Scientist: This site on a cyclodeaminase/cyclohydrolase domain-containing protein mixes oily helical surfaces with polar and charged groups. How does a binder cover the former without stranding the latter away from water?

The target is: MVGQMTYGKRQFETLDGVMRRLIPPFHQAMDDLLQMVDADASAFNSYMAALKMPKNTAEEKQRRDAAMQDGLRQALAVPEALAGRISALWPHLKEMVVHGNISCKSDAQVAAKALEAAAFGAYYNILTNLRDVSDEAFRTATHRRASALLQEAKDGAAAVLHAAEGRS

The starting 72-residue minibinder is: MSERLRRAAREFARRLRRAIERLEERAEGGPEGLSSPDLFDLAVTGFILAYLILLVGAVEAEEERRRRRRRS

Predicted structure:
């Protein structure tokens, strides 16, 4: 007989109905986060390796510049993915505040501010790397998406805090 | 049931420790001053904190519910 595997939703089966819907998405995002930390380190290493490439001939400069731009684009994808995961969590967190156990109200309030701070870090990480991207259309599009994700986090955290105040 | 939640919390604590160690390694090896890796580390830290708060809250709520049921 296969032993009981406690992945995802099964390890949360004893929580109330609201929490059973809310914790698994956060758990999945946490699993994805560990992969994102590895991907961020890999992108940083790739960019640093590109900086060390030969730059004496025109062909060498071209290869080095192309590798540096590839590294920057690789690095930008990671914080944007993280911000996207955060953006997907706001409806779940708001539902927890509106329908969940009132004793968890302050947990949700603090978690909302922590999650907004995470989106803030992702946004400025993107902006810092975007300075060196040469493709102007890519820079503009990426800045627009990053700005939208940060605004969603600001609105999401505010909505959670407002809903918590209504339950006091 | 409570044991499954504790096991899940221990697994996430181990994952959190590994993530923090990686963040510390990046910060020590990164460029001078606050850098792109430092800003990513802030993002990861904020997310981990939020998750931990919610998980602990869920465990506490379940323990309280069990105490109430036993009194009846």
């Amino acid at each position: 007989m296969v032993g009981q595997m406690t992945y995802g939703k099964r390890q949360f089966e004893t929580l109330d109905g609201v929490m059973r819907r809310l914790i698994p998405p956060f758990h999945q995002a946490m699993d994805d986060l560990l992969q994102m930390v590895d991907a961020d380190a890999s992108a940083f290493n790739s960019y640093m390796a590109a900086l060390k490439m030969p730059k004496n001939t025109a062909e060498e400069k071209q290869r080095r510049d192309a590798a540096m731009q590839d590294g920057l684009r690789q690095a930008l994808a990671v914080p944007e993915a993280l911000a996207g995961r955060i953006s997907a969590l706001w409806p779940h967190l708001k539902e927890m505040v509106v329908h969940g156990n009132i004793s968890c109200k302050s947990d949700a309030q603090v978690a909302a501010k922590a999650l907004e701070a995470a989106a803030f870090g992702a946004y400025y990480n993107i902006l810092t790397n975007l300075r060196d991207v040469s493709d102007e259309a890519f820079r503009t599009a990426t800045h627009r998406r990053a700005s939208a994700l940060l605004q969603e986090a600001k609105d999401g955290a505010a909505a959670v805090l407002h809903a918590a105040e209504g339950r006091s | 049931m409570s044991e499954r939640l504790r096991r899940a919390a221990r697994e996430f604590a181990r994952r959190l420790r590994r993530a923090i160690e990686r963040l510390e390694e990046r910060a020590e090896g990164g460029p001078e001053g606050l850098s792109s890796p430092d800003l990513f580390d802030l993002a990861v830290t904020g997310f981990i904190l939020a998750y931990l708060i919610l998980l602990v809250g869920a465990v506490e709520a379940e323990e309280e519910r069990r105490r109430r049921r036993r009194r009846s």

Colleague: We can follow substitutions in the binder, each compared with the parent sequence, meaning the best design so far. Every structure, and every verdict that binding rises, falls or holds, is computed rather than measured.

Scientist: In which direction does tryptophan in place of Leu5 push predicted binding?

Colleague: Nowhere; it stays put. Leu5, on the binder's first helix, has no steady target contact, and the tryptophan cannot be placed reliably. The parent sequence stands.

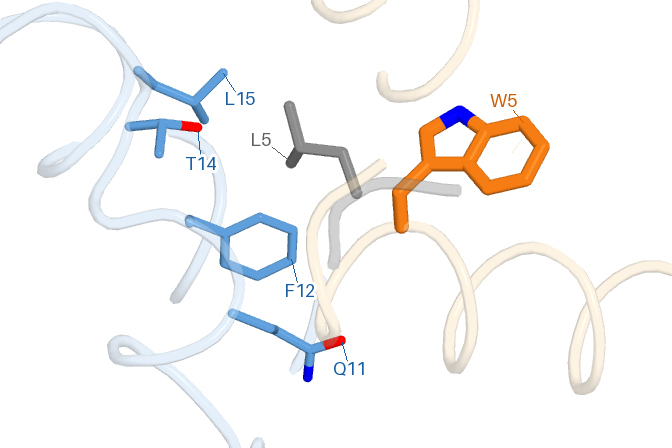
Tryptophan in place of Leu5, overlaid on the earlier pose near target Gln11 and Leu15, with the old side chain gray, the new orange and target residues blue. Only one of the repeated predictions is pictured each time, with dashes for its possible hydrogen bonds; the text counts only contacts that most of the models share.

Scientist: Can methionine in place of Arg15, with proline in place of Arg18, be regarded as beneficial?

Colleague: No, the pair is predicted to be inconsequential and is dropped. Neither first-helix arginine steadily touches the target. Proline often disrupts helices, but this model is too uncertain to interpret.

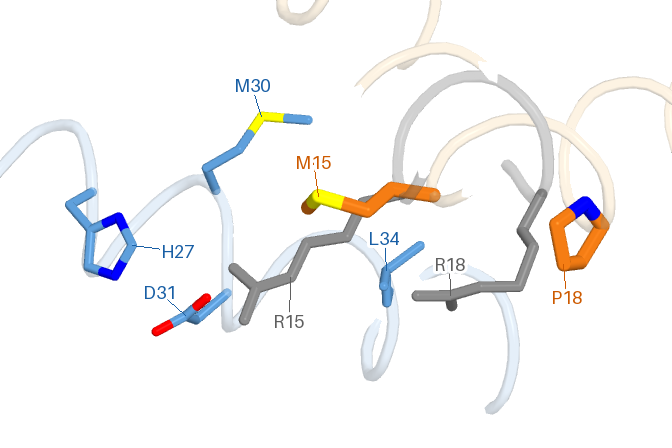
Methionine and proline in place of Arg15 and Arg18, near target His27, Met30 and Asp31.

Scientist: Does phenylalanine in place of Ala43, with valine in place of Leu54, sacrifice binding strength?

Colleague: Yes, predicted strength is sacrificed. On the second helix, Ala43 nestles against target Ala118, Gly121 and Ala122, while Leu54 meets target Phe26, Leu93 and Met96. A ring may crowd one spot and valine underfill the other, though no dependable pose confirms either.

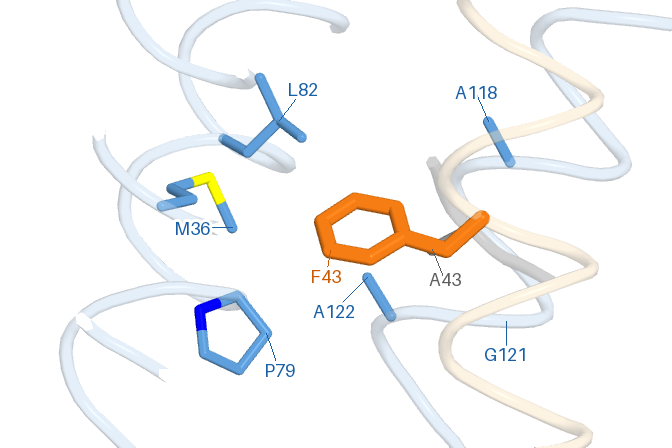
Phenylalanine in place of Ala43, near target Ala118, Gly121 and Ala122.

Scientist: What do arginine in place of Ala50 and leucine in place of Ala58 do to the strength of the complex?

Colleague: They weaken it, by prediction. Ala50 faces target Ala111 and Leu115, and Ala58 touches target Leu15. Burying arginine's charge could be costly, but the new arrangement is uncertain and leucine may share the blame.

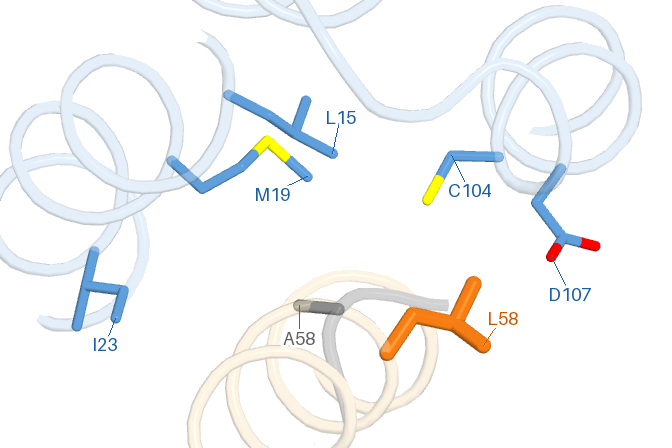
Leucine in place of Ala58, near target Leu15, Met19 and Ile23.

Scientist: Which way do leucine in place of Val44 and phenylalanine in place of Leu54 push computed binding?

Colleague: Downward. Val44 already meets target Leu33, and Leu54 occupies a hydrophobic cluster. Extra bulk may fit poorly, although there is no trustworthy pose to check. The starting design remains the parent sequence.

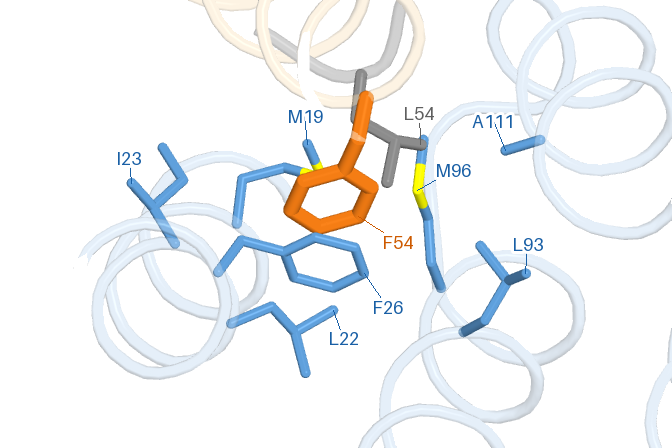
Phenylalanine in place of Leu54, near target Phe26, Leu93 and Met96.

Scientist: Are serine in place of Leu39 and glycine in place of Ile53 beneficial for engaging the target?

Colleague: No, they are inconsequential in the prediction and are not kept. Leu39 lies against target Tyr124 and Asn125; serine instead hydrogen-bonds to that asparagine, while binder Ser36 loses two hydrogen bonds. Glycine gives up most of Ile53's contact with target Asp107 and Val110. Gains and losses may cancel.

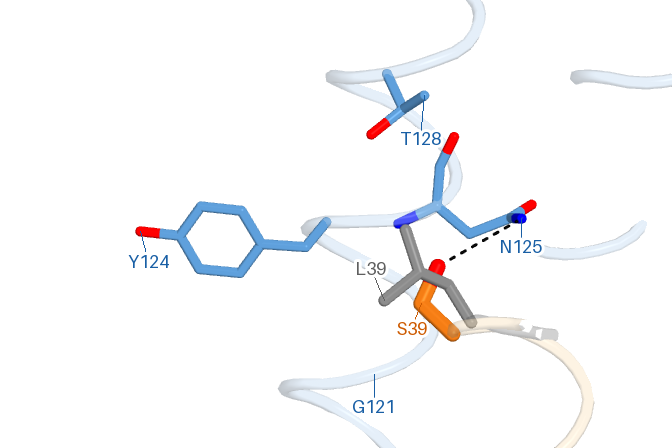
Serine in place of Leu39, near target Tyr124 and Asn125.

Scientist: Does leucine in place of Ala8 sacrifice binding strength?

Colleague: No, predicted strength improves, and leucine is carried forward. Alanine has no steady contact, whereas leucine reaches from the first helix to target Met30 and Leu34, plausibly burying more oily surface. Binder Arg7 also gains a salt bridge with target Asp38.

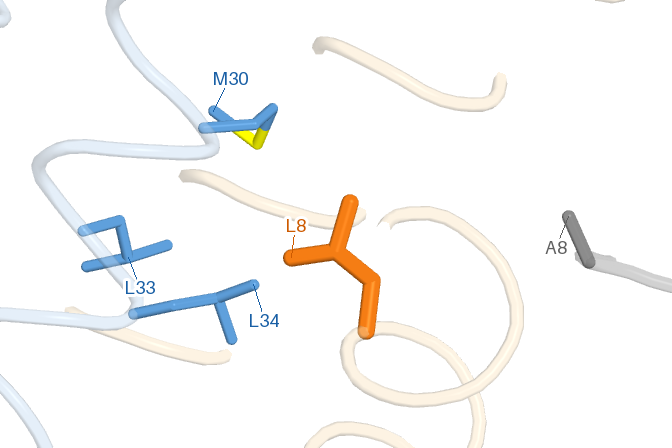
Leucine in place of Ala8, near target Met30, Leu33 and Leu34.

Scientist: What does valine in place of Gly57 do to the complex?

Colleague: It strengthens the modelled complex and joins the parent sequence. Glycine only grazes target Cys104 and Asp107; valine contacts target Leu15, Met19, Met96 and Asp107 as the binder shifts. It probably fills space that glycine leaves empty along the second helix.

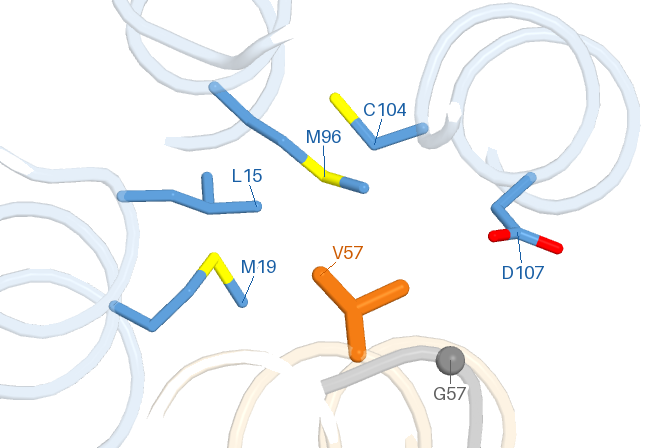
Valine in place of Gly57, near target Leu15, Met19, Met96 and Asp107.

Scientist: In which direction does lysine in place of Arg22 push expected binding?

Colleague: Nowhere, so arginine stays. Both are positively charged, and neither steadily contacts the target from this first-helix position.

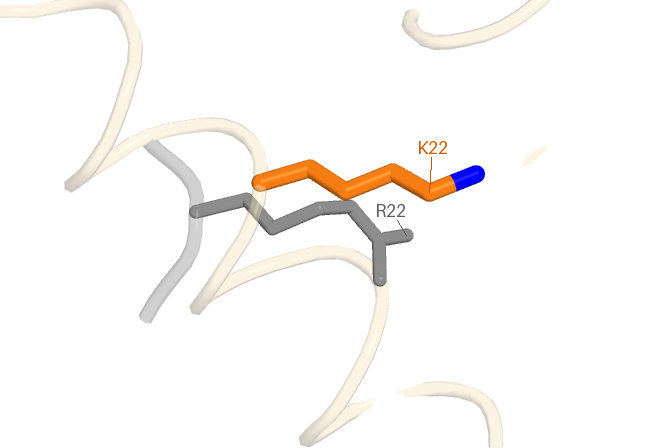
Lysine in place of Arg22, with no target residue close enough to draw.

Scientist: Can tryptophan in place of Phe12, with valine in place of Tyr51, be regarded as beneficial?

Colleague: Yes, the predicted benefit is large, and both are kept. Phe12 has no steady contact, but tryptophan meets target Gly8 and hydrogen-bonds to target Gln11. Valine retains tyrosine's contact with target Phe26 while giving up target His27 and Met30. The binder shifts, and its Arg6 forms a salt bridge with target Asp107. Shrinking one side chain while enlarging another may allow better seating, but neither earns the credit alone.

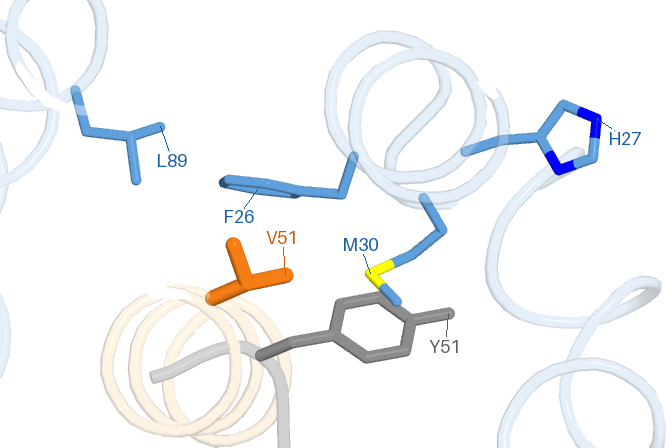
Valine in place of Tyr51, near target Phe26, His27 and Met30.

Scientist: Is strength sacrificed with glutamate in place of Arg26, arginine in place of Ser36 and glutamate in place of Pro37?

Colleague: No, computed strength improves, and all three carry forward. Like serine, Arg36 hydrogen-bonds to target Asn129 and, through its backbone, target Asn125, but its long side chain also rests against target Thr128 and Asn129. Glu37 only brushes the target, and Glu26 has no steady contact. Arginine's added reach may help, though its effect is not isolated.

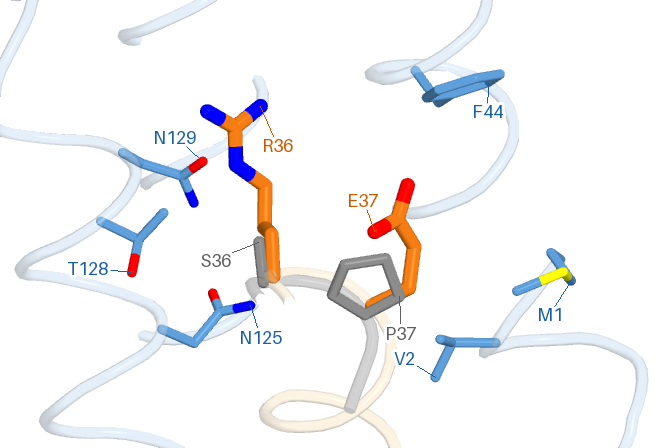
Arginine and glutamate in place of Ser36 and Pro37, near target Met1, Thr128 and Asn129.

Scientist: What happens to the complex with threonine in place of Ala43, valine in place of Ala50 and aspartate in place of Leu55?

Colleague: It is predicted to weaken, so none is kept. In a shifted pose, threonine hydrogen-bonds to the backbone of target Ala118 and Ala122, and valine adds hydrophobic contacts. Aspartate trades leucine's contact with target Met19 and Ile23 for a hydrogen bond to target His27. Lost oily cover, or crowding at the former alanines, may outweigh the additions.

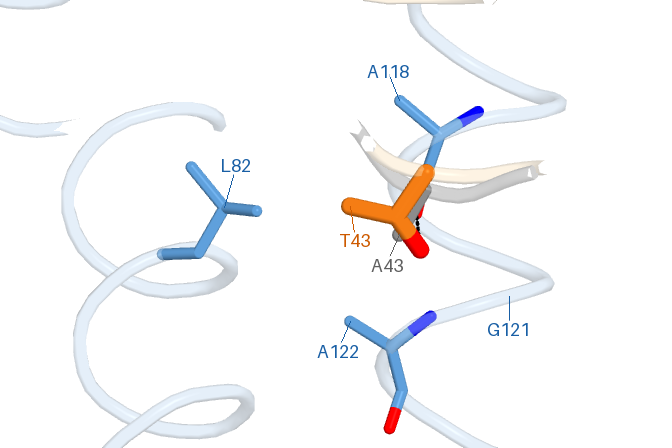
Threonine in place of Ala43, near target Leu82, Ala118 and Ala122.

Scientist: Which way does methionine in place of Leu39 push predicted binding?

Colleague: Downward, and leucine stays. Methionine still touches target Tyr124 and Asn125 and adds target Thr128, but binder Leu42 loses target Phe120. With other contacts both gained and lost, there is no clear explanation.

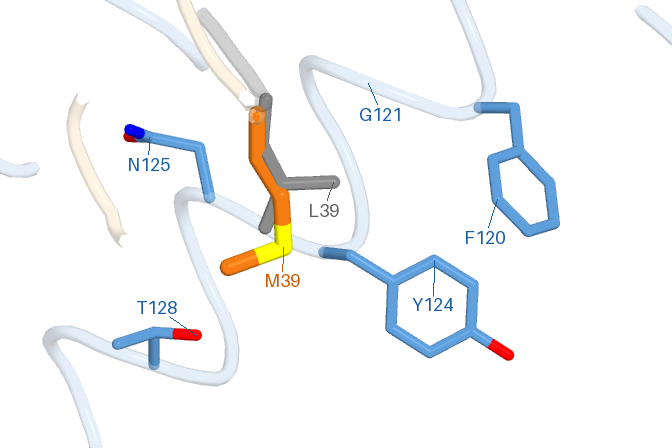
Methionine in place of Leu39, near target Tyr124, Asn125 and Thr128.

Scientist: Are phenylalanine in place of Trp12 and alanine in place of Val59 beneficial?

Colleague: No, they are predicted to be detrimental and are discarded. In the parent sequence, Trp12 now touches target Tyr7, and Val59 touches target Leu22. Neither smaller replacement holds a steady contact, so lost reach at either position could be responsible.

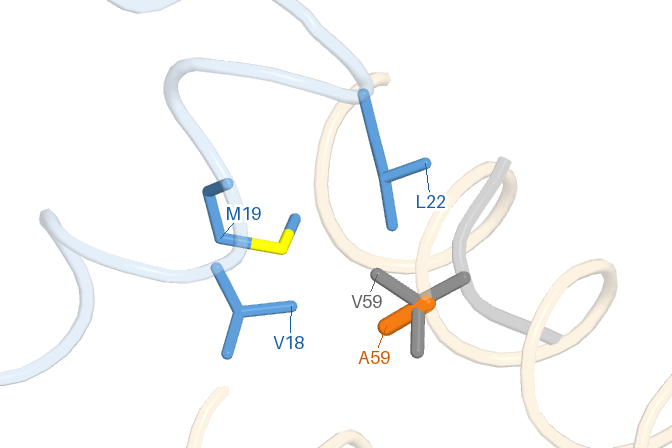
Alanine in place of Val59, near target Val18, Met19 and Leu22.

Scientist: Does tyrosine in place of Phe47, with threonine in place of Ile48, sacrifice strength?

Colleague: No, modelled strength is preserved, and the parent sequence stands. Tyrosine keeps most of the ring's neighbors, including target Leu33, Leu82, Ile86 and Leu89, which may explain the tolerance. Threonine exchanges isoleucine's contacts with target Tyr7 and Leu33 for target Met30.

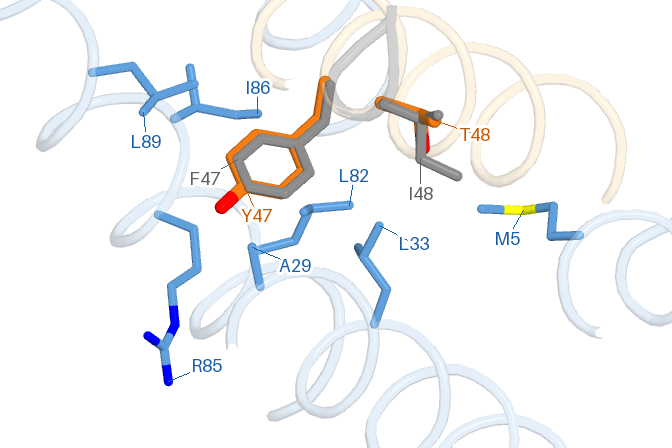
Tyrosine and threonine in place of Phe47 and Ile48, near target Leu33, Leu82 and Ile86.

Scientist: What does lysine in place of Leu39 do to the strength of the complex?

Colleague: It weakens the predicted complex greatly. Lysine keeps target Tyr124 and Asn125 as neighbors and hydrogen-bonds to target Thr128, but the binder shifts, and its Leu42, Leu54 and Leu55 lose contacts. Since serine is tolerated in an earlier paired design and methionine is not, length may be the trouble, with charge compounding it.

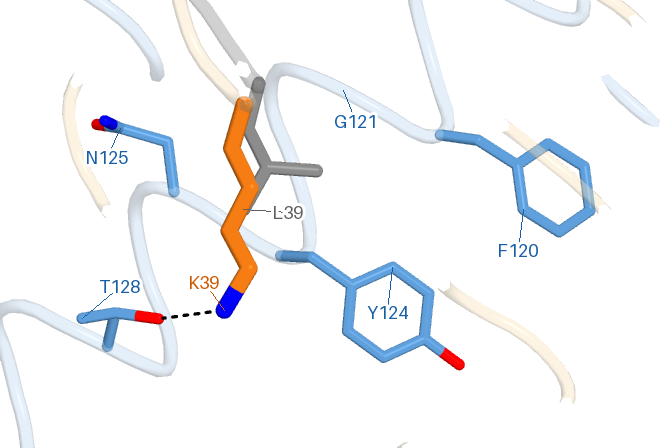
Lysine in place of Leu39, near target Tyr124, Asn125 and Thr128.

Scientist: Which design comes out best overall?

Colleague: The one carrying Leu8, Trp12, Glu26, Arg36, Glu37, Val51 and Val57. It is predicted to bind far better than the start, with a confidently modelled interface.

Its sequence is: MSERLRRLAREWARRLRRAIERLEEEAEGGPEGLSREDLFDLAVTGFILAVLILLVVAVEAEEERRRRRRRS

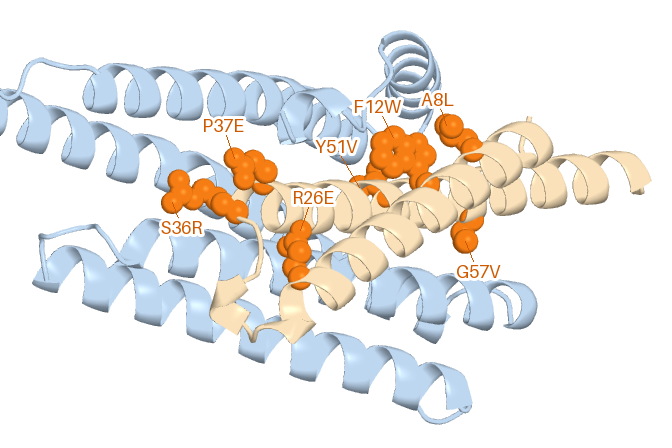
The final complex, with the target pale blue, the binder pale orange and side chains that differ from the start as orange spheres.

Scientist: So what does this target want from a binder?

Colleague: The predictions favor a largely hydrophobic second helix: an aromatic ring at 47 among target Leu33, Leu82 and Ile86, leucine at 39, 54 and 55, valine at 57 beside target Met96, and small alanines at 43 and 50. On the first helix, leucine at 8 helps when introduced. Tryptophan at 12 with valine at 51 is favored as a pair, and arginine at 36, meeting target Asn129, as part of a trio.

They argue against long side chains at 39, especially lysine. Less certainly, because those substitutions come in groups, they also discourage enlarging 43 or 50, resizing 54, putting charge at 50 or 55, and trimming 12 or 59.